The target was a C-type lysozyme inhibitor domain-containing protein from Rhodobacterales.

Target sequence: MQKTLTLTLTLATLISTATVAVADRAMVSDHGVVYSETAFDSGSRLVRANETITLTDRCTAKIDGKGNGSWRWNAGGTEVTVGTYAVRFDDVPLISMMACAS

Starting nanobody, numbered sequentially like the target: QVQLVESGGGLVQAGGSLRLSCAASGRTFLINSMGWFRQAPGKEREIVGAISWPFGKTYYADSVRGRVTISRDYAQNTVYLQMNSLKPEDTAVYYCAARPSARIKYMLNEAYISYWGQGTQVTVSS

Predicted structure:
Amino acid sequence: MQKTLTLTLTLATLISTATVAVADRAMVSDHGVVYSETAFDSGSRLVRANETITLTDRCTAKIDGKGNGSWRWNAGGTEVTVGTYAVRFDDVPLISMMACAS
Amino acid sequence: QVQLVESGGGLVQAGGSLRLSCAASGRTFLINSMGWFRQAPGKEREIVGAISWPFGKTYYADSVRGRVTISRDYAQNTVYLQMNSLKPEDTAVYYCAARPSARIKYMLNEAYISYWGQGTQVTVSS
């Protein structure tokens, strides 16, 4: 009874987490940290273990647990800034507007 | 999520010109670079040229440099390959390619291409 219940719960949990989302691409920071990027109509979301960054076509940024800030891009890449925290990428996020250039 | 459709292929005399078009549709905001590859019979597929629009870069393979021009129509999500002074060795299937990165270097290796068209035949007769 208990072993059968434990097995069923464990299997259901693992299957559930494995099928949640498919990223549009990998987005790698200047320090080699890999984020999974998923674009949506008004922005892009970058996810890794323990960090979620949401960027908008209005040049705003949110990092869960750190607050709100902004982002900008130029020929050198993309910078996301929330308070004193910054993350840089060699590439630009998947956002349809060419806004937020600096 | 993204579909690429080539057009403009055909038969042309050596020394002639041809313009290929590649129209992107679907979730086109997933694309920040596009380009052209070609595959001649018995050869590996090779880059012809590429364009990236956030950073404004173009690339042309040495075998076609000076004879081709890549341009983009922002409004229609379409990239063109203008080919001039065509030679019999330009005979190949030409493939449109696209990827999310704005960095043109990632267009140069077909292993990094995210989206492919089905190809259009270009035949240059002598």

All structures and binding changes described here were computed, not measured.

With S101N, the first candidate was predicted to bind the target far less tightly. Ser101, in the binder's CDR3, had hydrogen-bonded to target Asp91. The asparagine version could not be placed reliably on the target, so there were no new contacts to explain the loss. The starting sequence remained the working design.

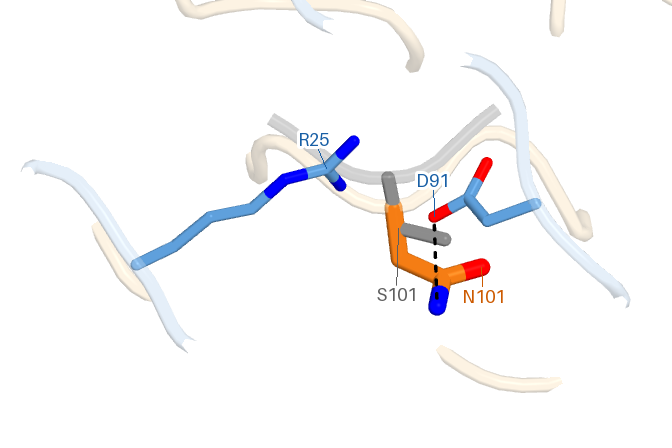
S101N beside target Arg25 and Asp91, with the old side chain in gray, the new one in orange and target residues in blue. These views use one predicted model apiece and draw its polar contacts as dashes; the text goes by what most predictions agree on, which may be fewer bonds.

When the binder carried S101Y instead, its predicted affinity fell. Tyrosine lay against target Arg25 and Asp91 and hydrogen-bonded to the Ala26 backbone, but the bond to Asp91 was gone. Serine was kept, its short hydroxyl probably suiting that carboxylate better than either replacement.

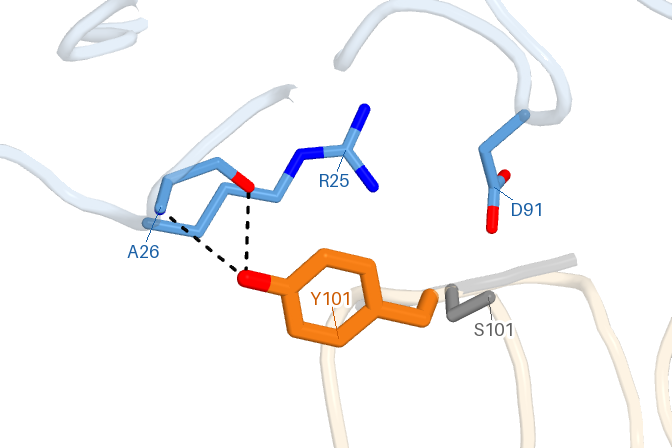
S101Y with target Arg25, Ala26 and Asp91.

Binding was evaluated for P100D in CDR3, which was predicted to help. Proline had rested against target Arg25, and aspartate kept that contact while adding a hydrogen bond through its own backbone. Elsewhere, binder Phe29 reached target Phe40 and Asp41, and binder Asn32 bonded to the target's Val92 backbone, although binder Pro54 left target Met98. The gain may have come from this wider adjustment. P100D entered the working design.

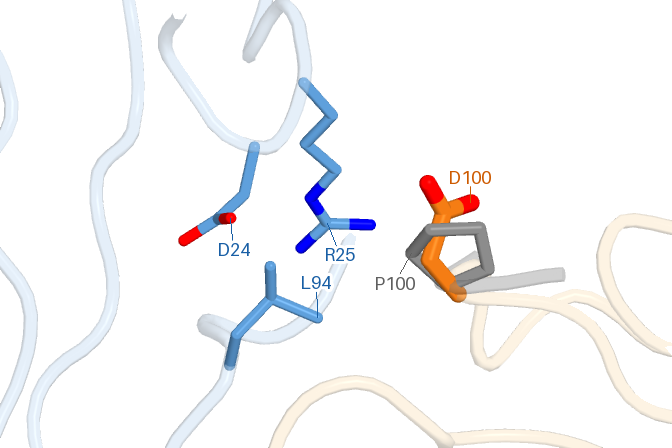
P100D with target Asp24, Arg25 and Leu94.

The computed effect of A102F on binding was strongly negative. Ala102 in CDR3 had sat against target Val92 while its backbone hydrogen-bonded to target Asp91. Phenylalanine yielded no trustworthy bound structure, plausibly because a ring could not fit where a methyl group had. Alanine stayed.

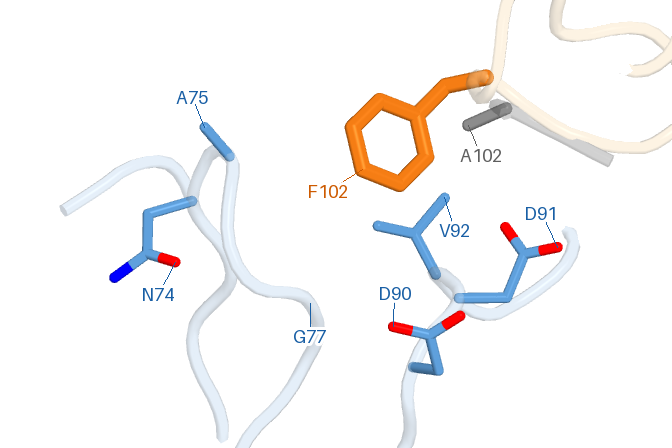
A102F among target Asn74, Ala75, Asp90, Asp91 and Val92.

The F55R candidate's modelled grip on the target was far looser than before. Phe55 in CDR2 had covered target Trp73, Asn74, Ala75 and Val92, whereas arginine gave no dependable placement. A flexible, charged side chain was probably a poor match for this largely nonpolar patch, and the replacement was dropped.

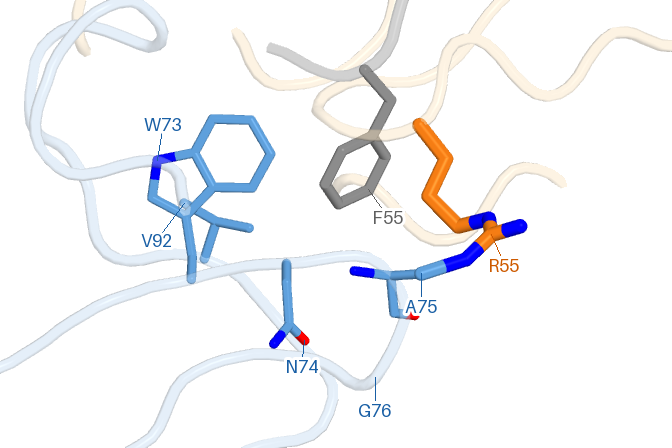
F55R with target Trp73, Asn74, Ala75 and Val92.

With R103Q, the binder was expected to bind much less tightly. Arg103 in CDR3 had lain against target Asp90, formed a salt bridge with it, and hydrogen-bonded to the backbones of target Ala75 and Asp90. Glutamine preserved only the bond to the Asp90 backbone, suggesting that arginine's charge and reach mattered. Arginine was retained.

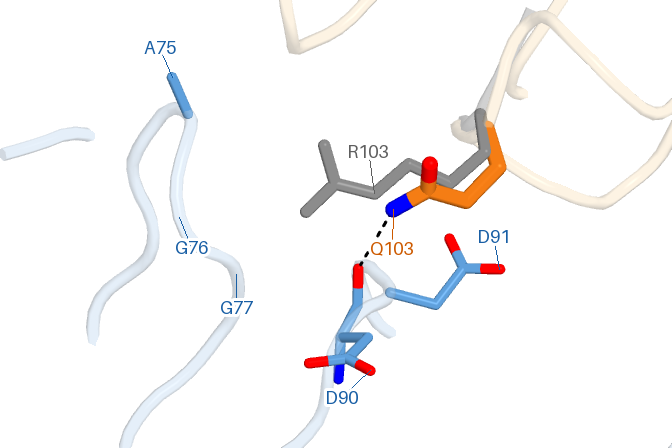
R103Q near target Ala75, Gly76, Gly77, Asp90 and Asp91.

Once the binder carried W53I, its predicted affinity rose. Trp53 in CDR2 had made no lasting contact with the target, while isoleucine settled against target Met97. The smaller, branched hydrocarbon seemed to fit methionine's nonpolar side chain better than the broad indole had. W53I joined P100D in the working design.

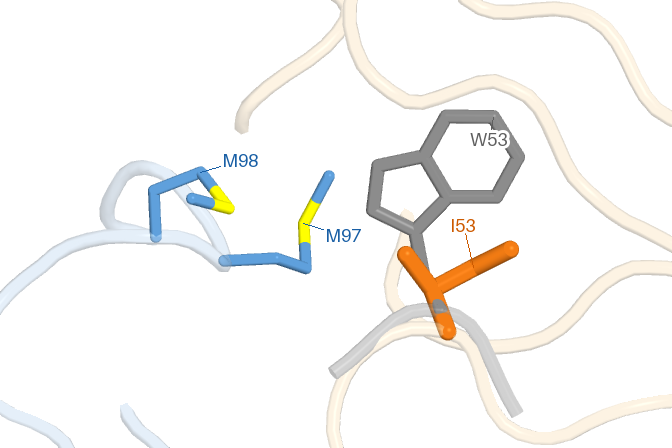
W53I beside target Met97 and Met98.

Binding was next computed for F29G, which hurt it. Phe29 in CDR1 had spread across target Ala39, Phe40, Asp41 and Ile95, but glycine only grazed target Leu94, Ile95 and Ser96. Removing the ring likely left that surface uncovered and may have loosened the loop too. Phenylalanine stayed.

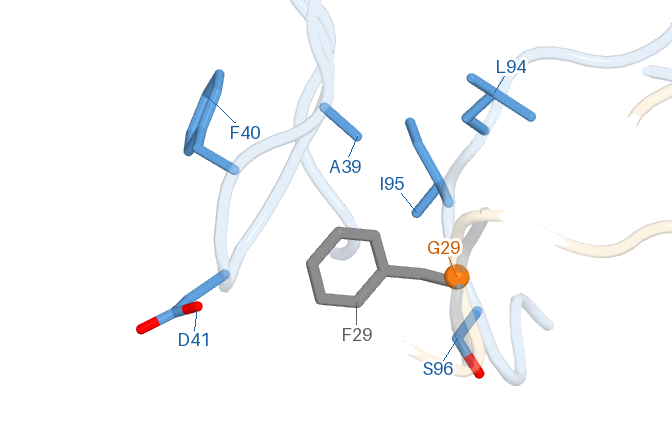
F29G with target Ala39 to Asp41 and Leu94 to Ser96.

The predicted effect of the reversion D100P was roughly neutral. In the working design, binder Asp100 by now also formed a salt bridge with target Arg25. Proline merely brushed target Arg25 and Leu94, and binder Asn32 lost its bond to target Val92. The contacts did not explain why aspartate's earlier advantage had faded, though the binder had since acquired Ile53. Asp100 was left in place.

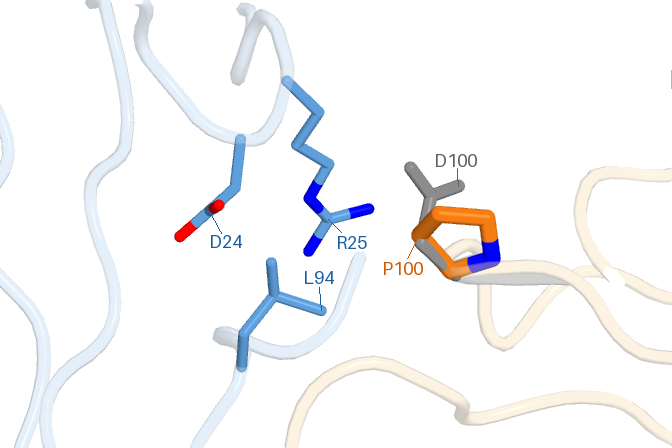
D100P with target Asp24, Arg25 and Leu94.

The D100S candidate's computed grip was hardly tighter or looser than before. Serine kept the backbone hydrogen bond to target Arg25 but gave up the packing and salt bridge, and binder Asn32 again let go of target Val92. Negative charge thus seemed dispensable here. The working design did not change.

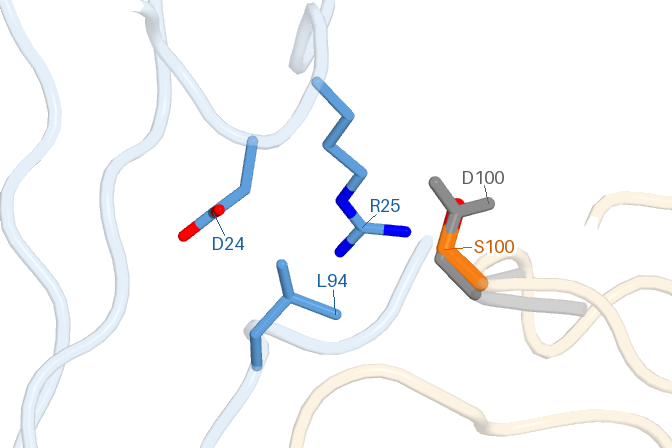
D100S with target Asp24, Arg25 and Leu94.

With P54T, the modelled binder held the target less tightly. Pro54 in CDR2 had nestled against target Trp73 and Met97, and threonine kept Trp73 but traded Met97 for Val92. Binder Asn32 and Ala102 both lost their own contacts with target Val92. Proline, which was kept, may have served both as a nonpolar surface and as a brace for the loop.

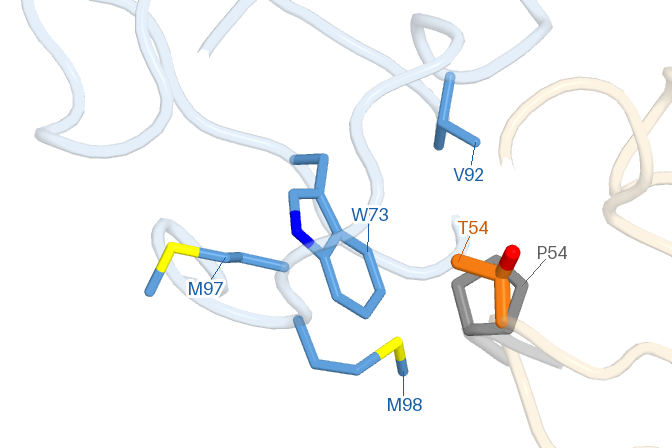
P54T among target Trp73, Val92, Met97 and Met98.

When the binder carried R99G, its computed affinity rose. Neither arginine nor glycine at this CDR3 position touched the target consistently, but binder Asn32 gained a hydrogen bond to the backbone of target Pro93. The benefit was presumably indirect, with removal of a bulky side chain letting the loops settle differently. R99G was carried forward with W53I and P100D.

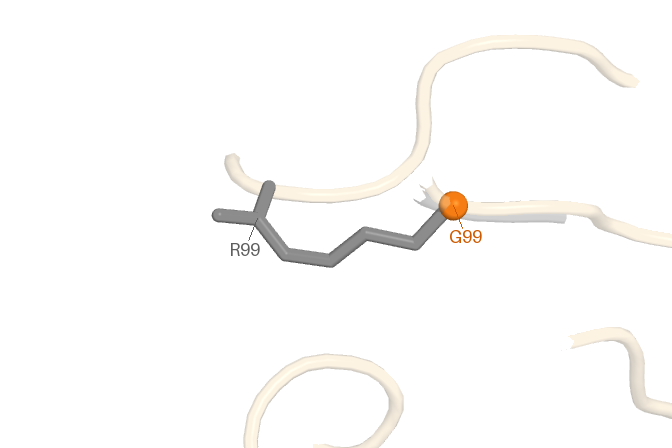
R99G, with no target residue close enough to be drawn.

Binding was evaluated for N32F, which was predicted to hurt it badly. Asn32 in CDR1 had hydrogen-bonded to the backbones of target Val92 and Pro93. Phenylalanine instead pressed against target Val92, Leu94 and Met97, and the salt bridge from binder Asp100 to target Arg25 disappeared. Despite the hydrophobic neighbours, this spot apparently suited a small amide able to satisfy the target's backbone. Asparagine remained.

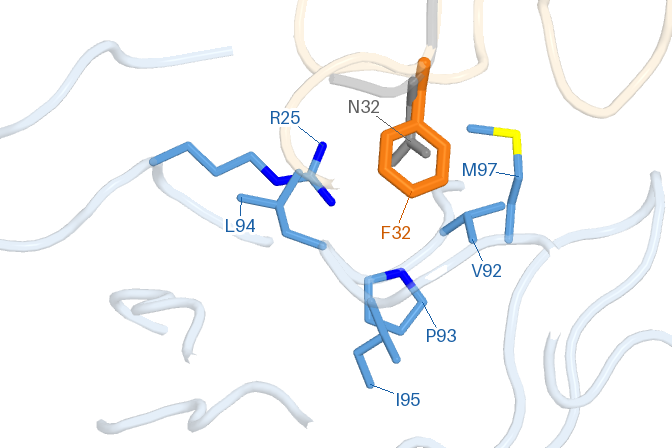
N32F with target Arg25, Val92, Pro93, Leu94 and Met97.

The modelled effect of L30N on binding was sharply negative. Leu30 in CDR1 had leaned on target Asp24, whereas asparagine only skimmed target Asp24, Ala39 and Leu94. A salt bridge from binder Arg27 to target Asp24 and a hydrogen bond from binder Tyr74 to the target's Met97 backbone did not compensate. Leucine was kept, its nonpolar bulk perhaps mattering more than its modest contact suggested.

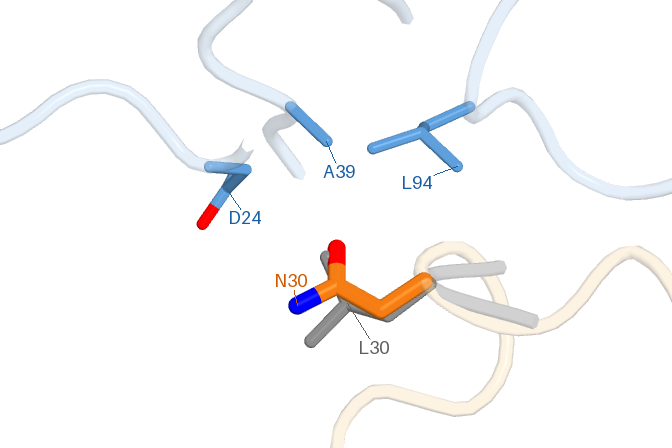
L30N near target Asp24, Ala39 and Leu94.

The D100Y candidate's predicted grip was about the same as before. Tyrosine lay against target Arg25 and Leu94, giving up aspartate's polar bonds to Arg25, and binder Asn32 lost its bond to target Val92. Given the proline and serine results, this position simply seemed tolerant. The working design kept aspartate.

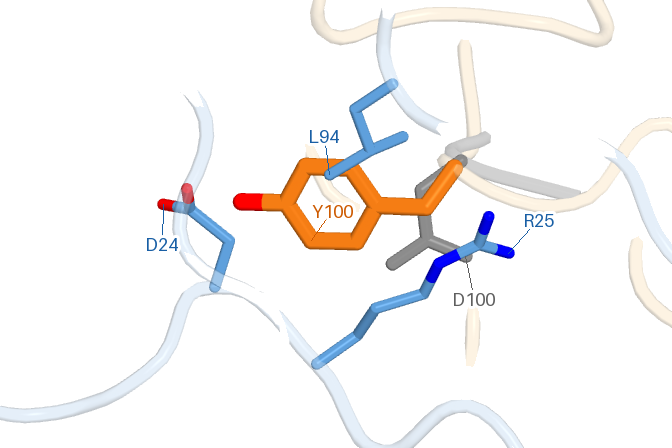
D100Y with target Asp24, Arg25 and Leu94.

With F55V, the binder was predicted to bind less tightly. Valine reached only target Ala75, losing the ring's contacts with Trp73, Asn74 and Val92, and binder Ile53 came off target Met97. Staying nonpolar cost less than arginine had, but valine was probably too short to span the patch. Phenylalanine was retained.

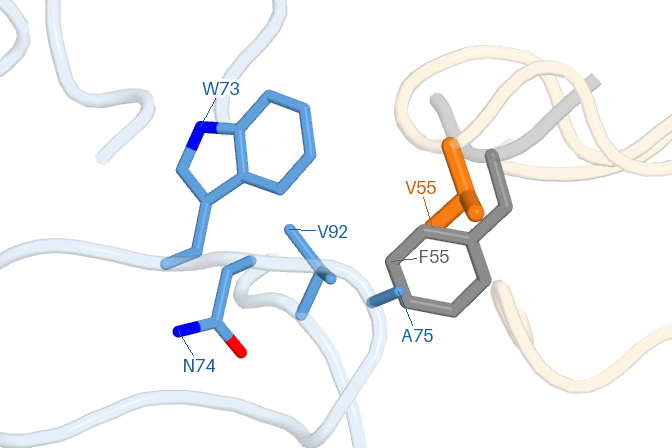
F55V with target Trp73, Asn74, Ala75 and Val92.

When the binder carried R27W, its expected affinity fell. Arg27 in CDR1 had hydrogen-bonded to the backbone of target Ala39, while tryptophan found no stable contact. The rigid indole likely could not match arginine's flexible reach, and the replacement was not adopted.

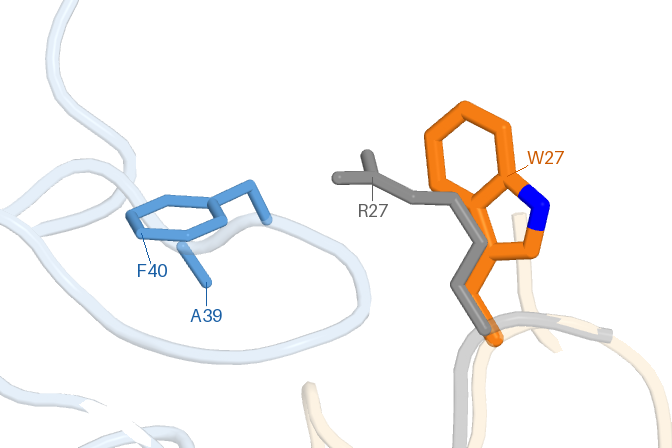
R27W beside target Ala39 and Phe40.

The best design overall combined W53I, R99G and P100D. It had a confidently modelled interface and was predicted to bind far better than the starting nanobody.

Final sequence: QVQLVESGGGLVQAGGSLRLSCAASGRTFLINSMGWFRQAPGKEREIVGAISIPFGKTYYADSVRGRVTISRDYAQNTVYLQMNSLKPEDTAVYYCAAGDSARIKYMLNEAYISYWGQGTQVTVSS

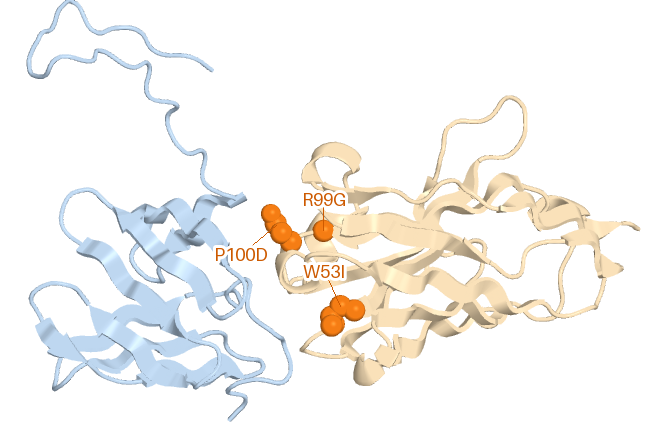
The whole final complex, with the target in pale blue, the binder in pale orange and the side chains that differ from the start as orange spheres.

For this target, the predictions favored nonpolar contacts from both CDR1 and CDR2. In CDR2, that meant an aromatic Phe55 over target Trp73 to Ala75 and Val92, a rigid Pro54 against target Trp73 and Met97, and an aliphatic Ile53 on target Met97. In CDR1, it meant the Phe29 ring across target Ala39 to Asp41 and Ile95, with Leu30 against target Asp24.

They also favored well-placed polar groups: binder Arg103 for target Asp90, Ser101 and the backbone of a small Ala102 for target Asp91, Asn32 for the target backbone at Val92 and Pro93, and Arg27 for the backbone of target Ala39. Binder position 99 did better with glycine than arginine, while position 100 accepted quite different side chains in the later designs. The replacements to avoid were those that added bulk at binder positions 32, 101 or 102, shrank the rings at 29 or 55, put polar side chains at 30, 54 or 55, or removed the arginines at 27 or 103.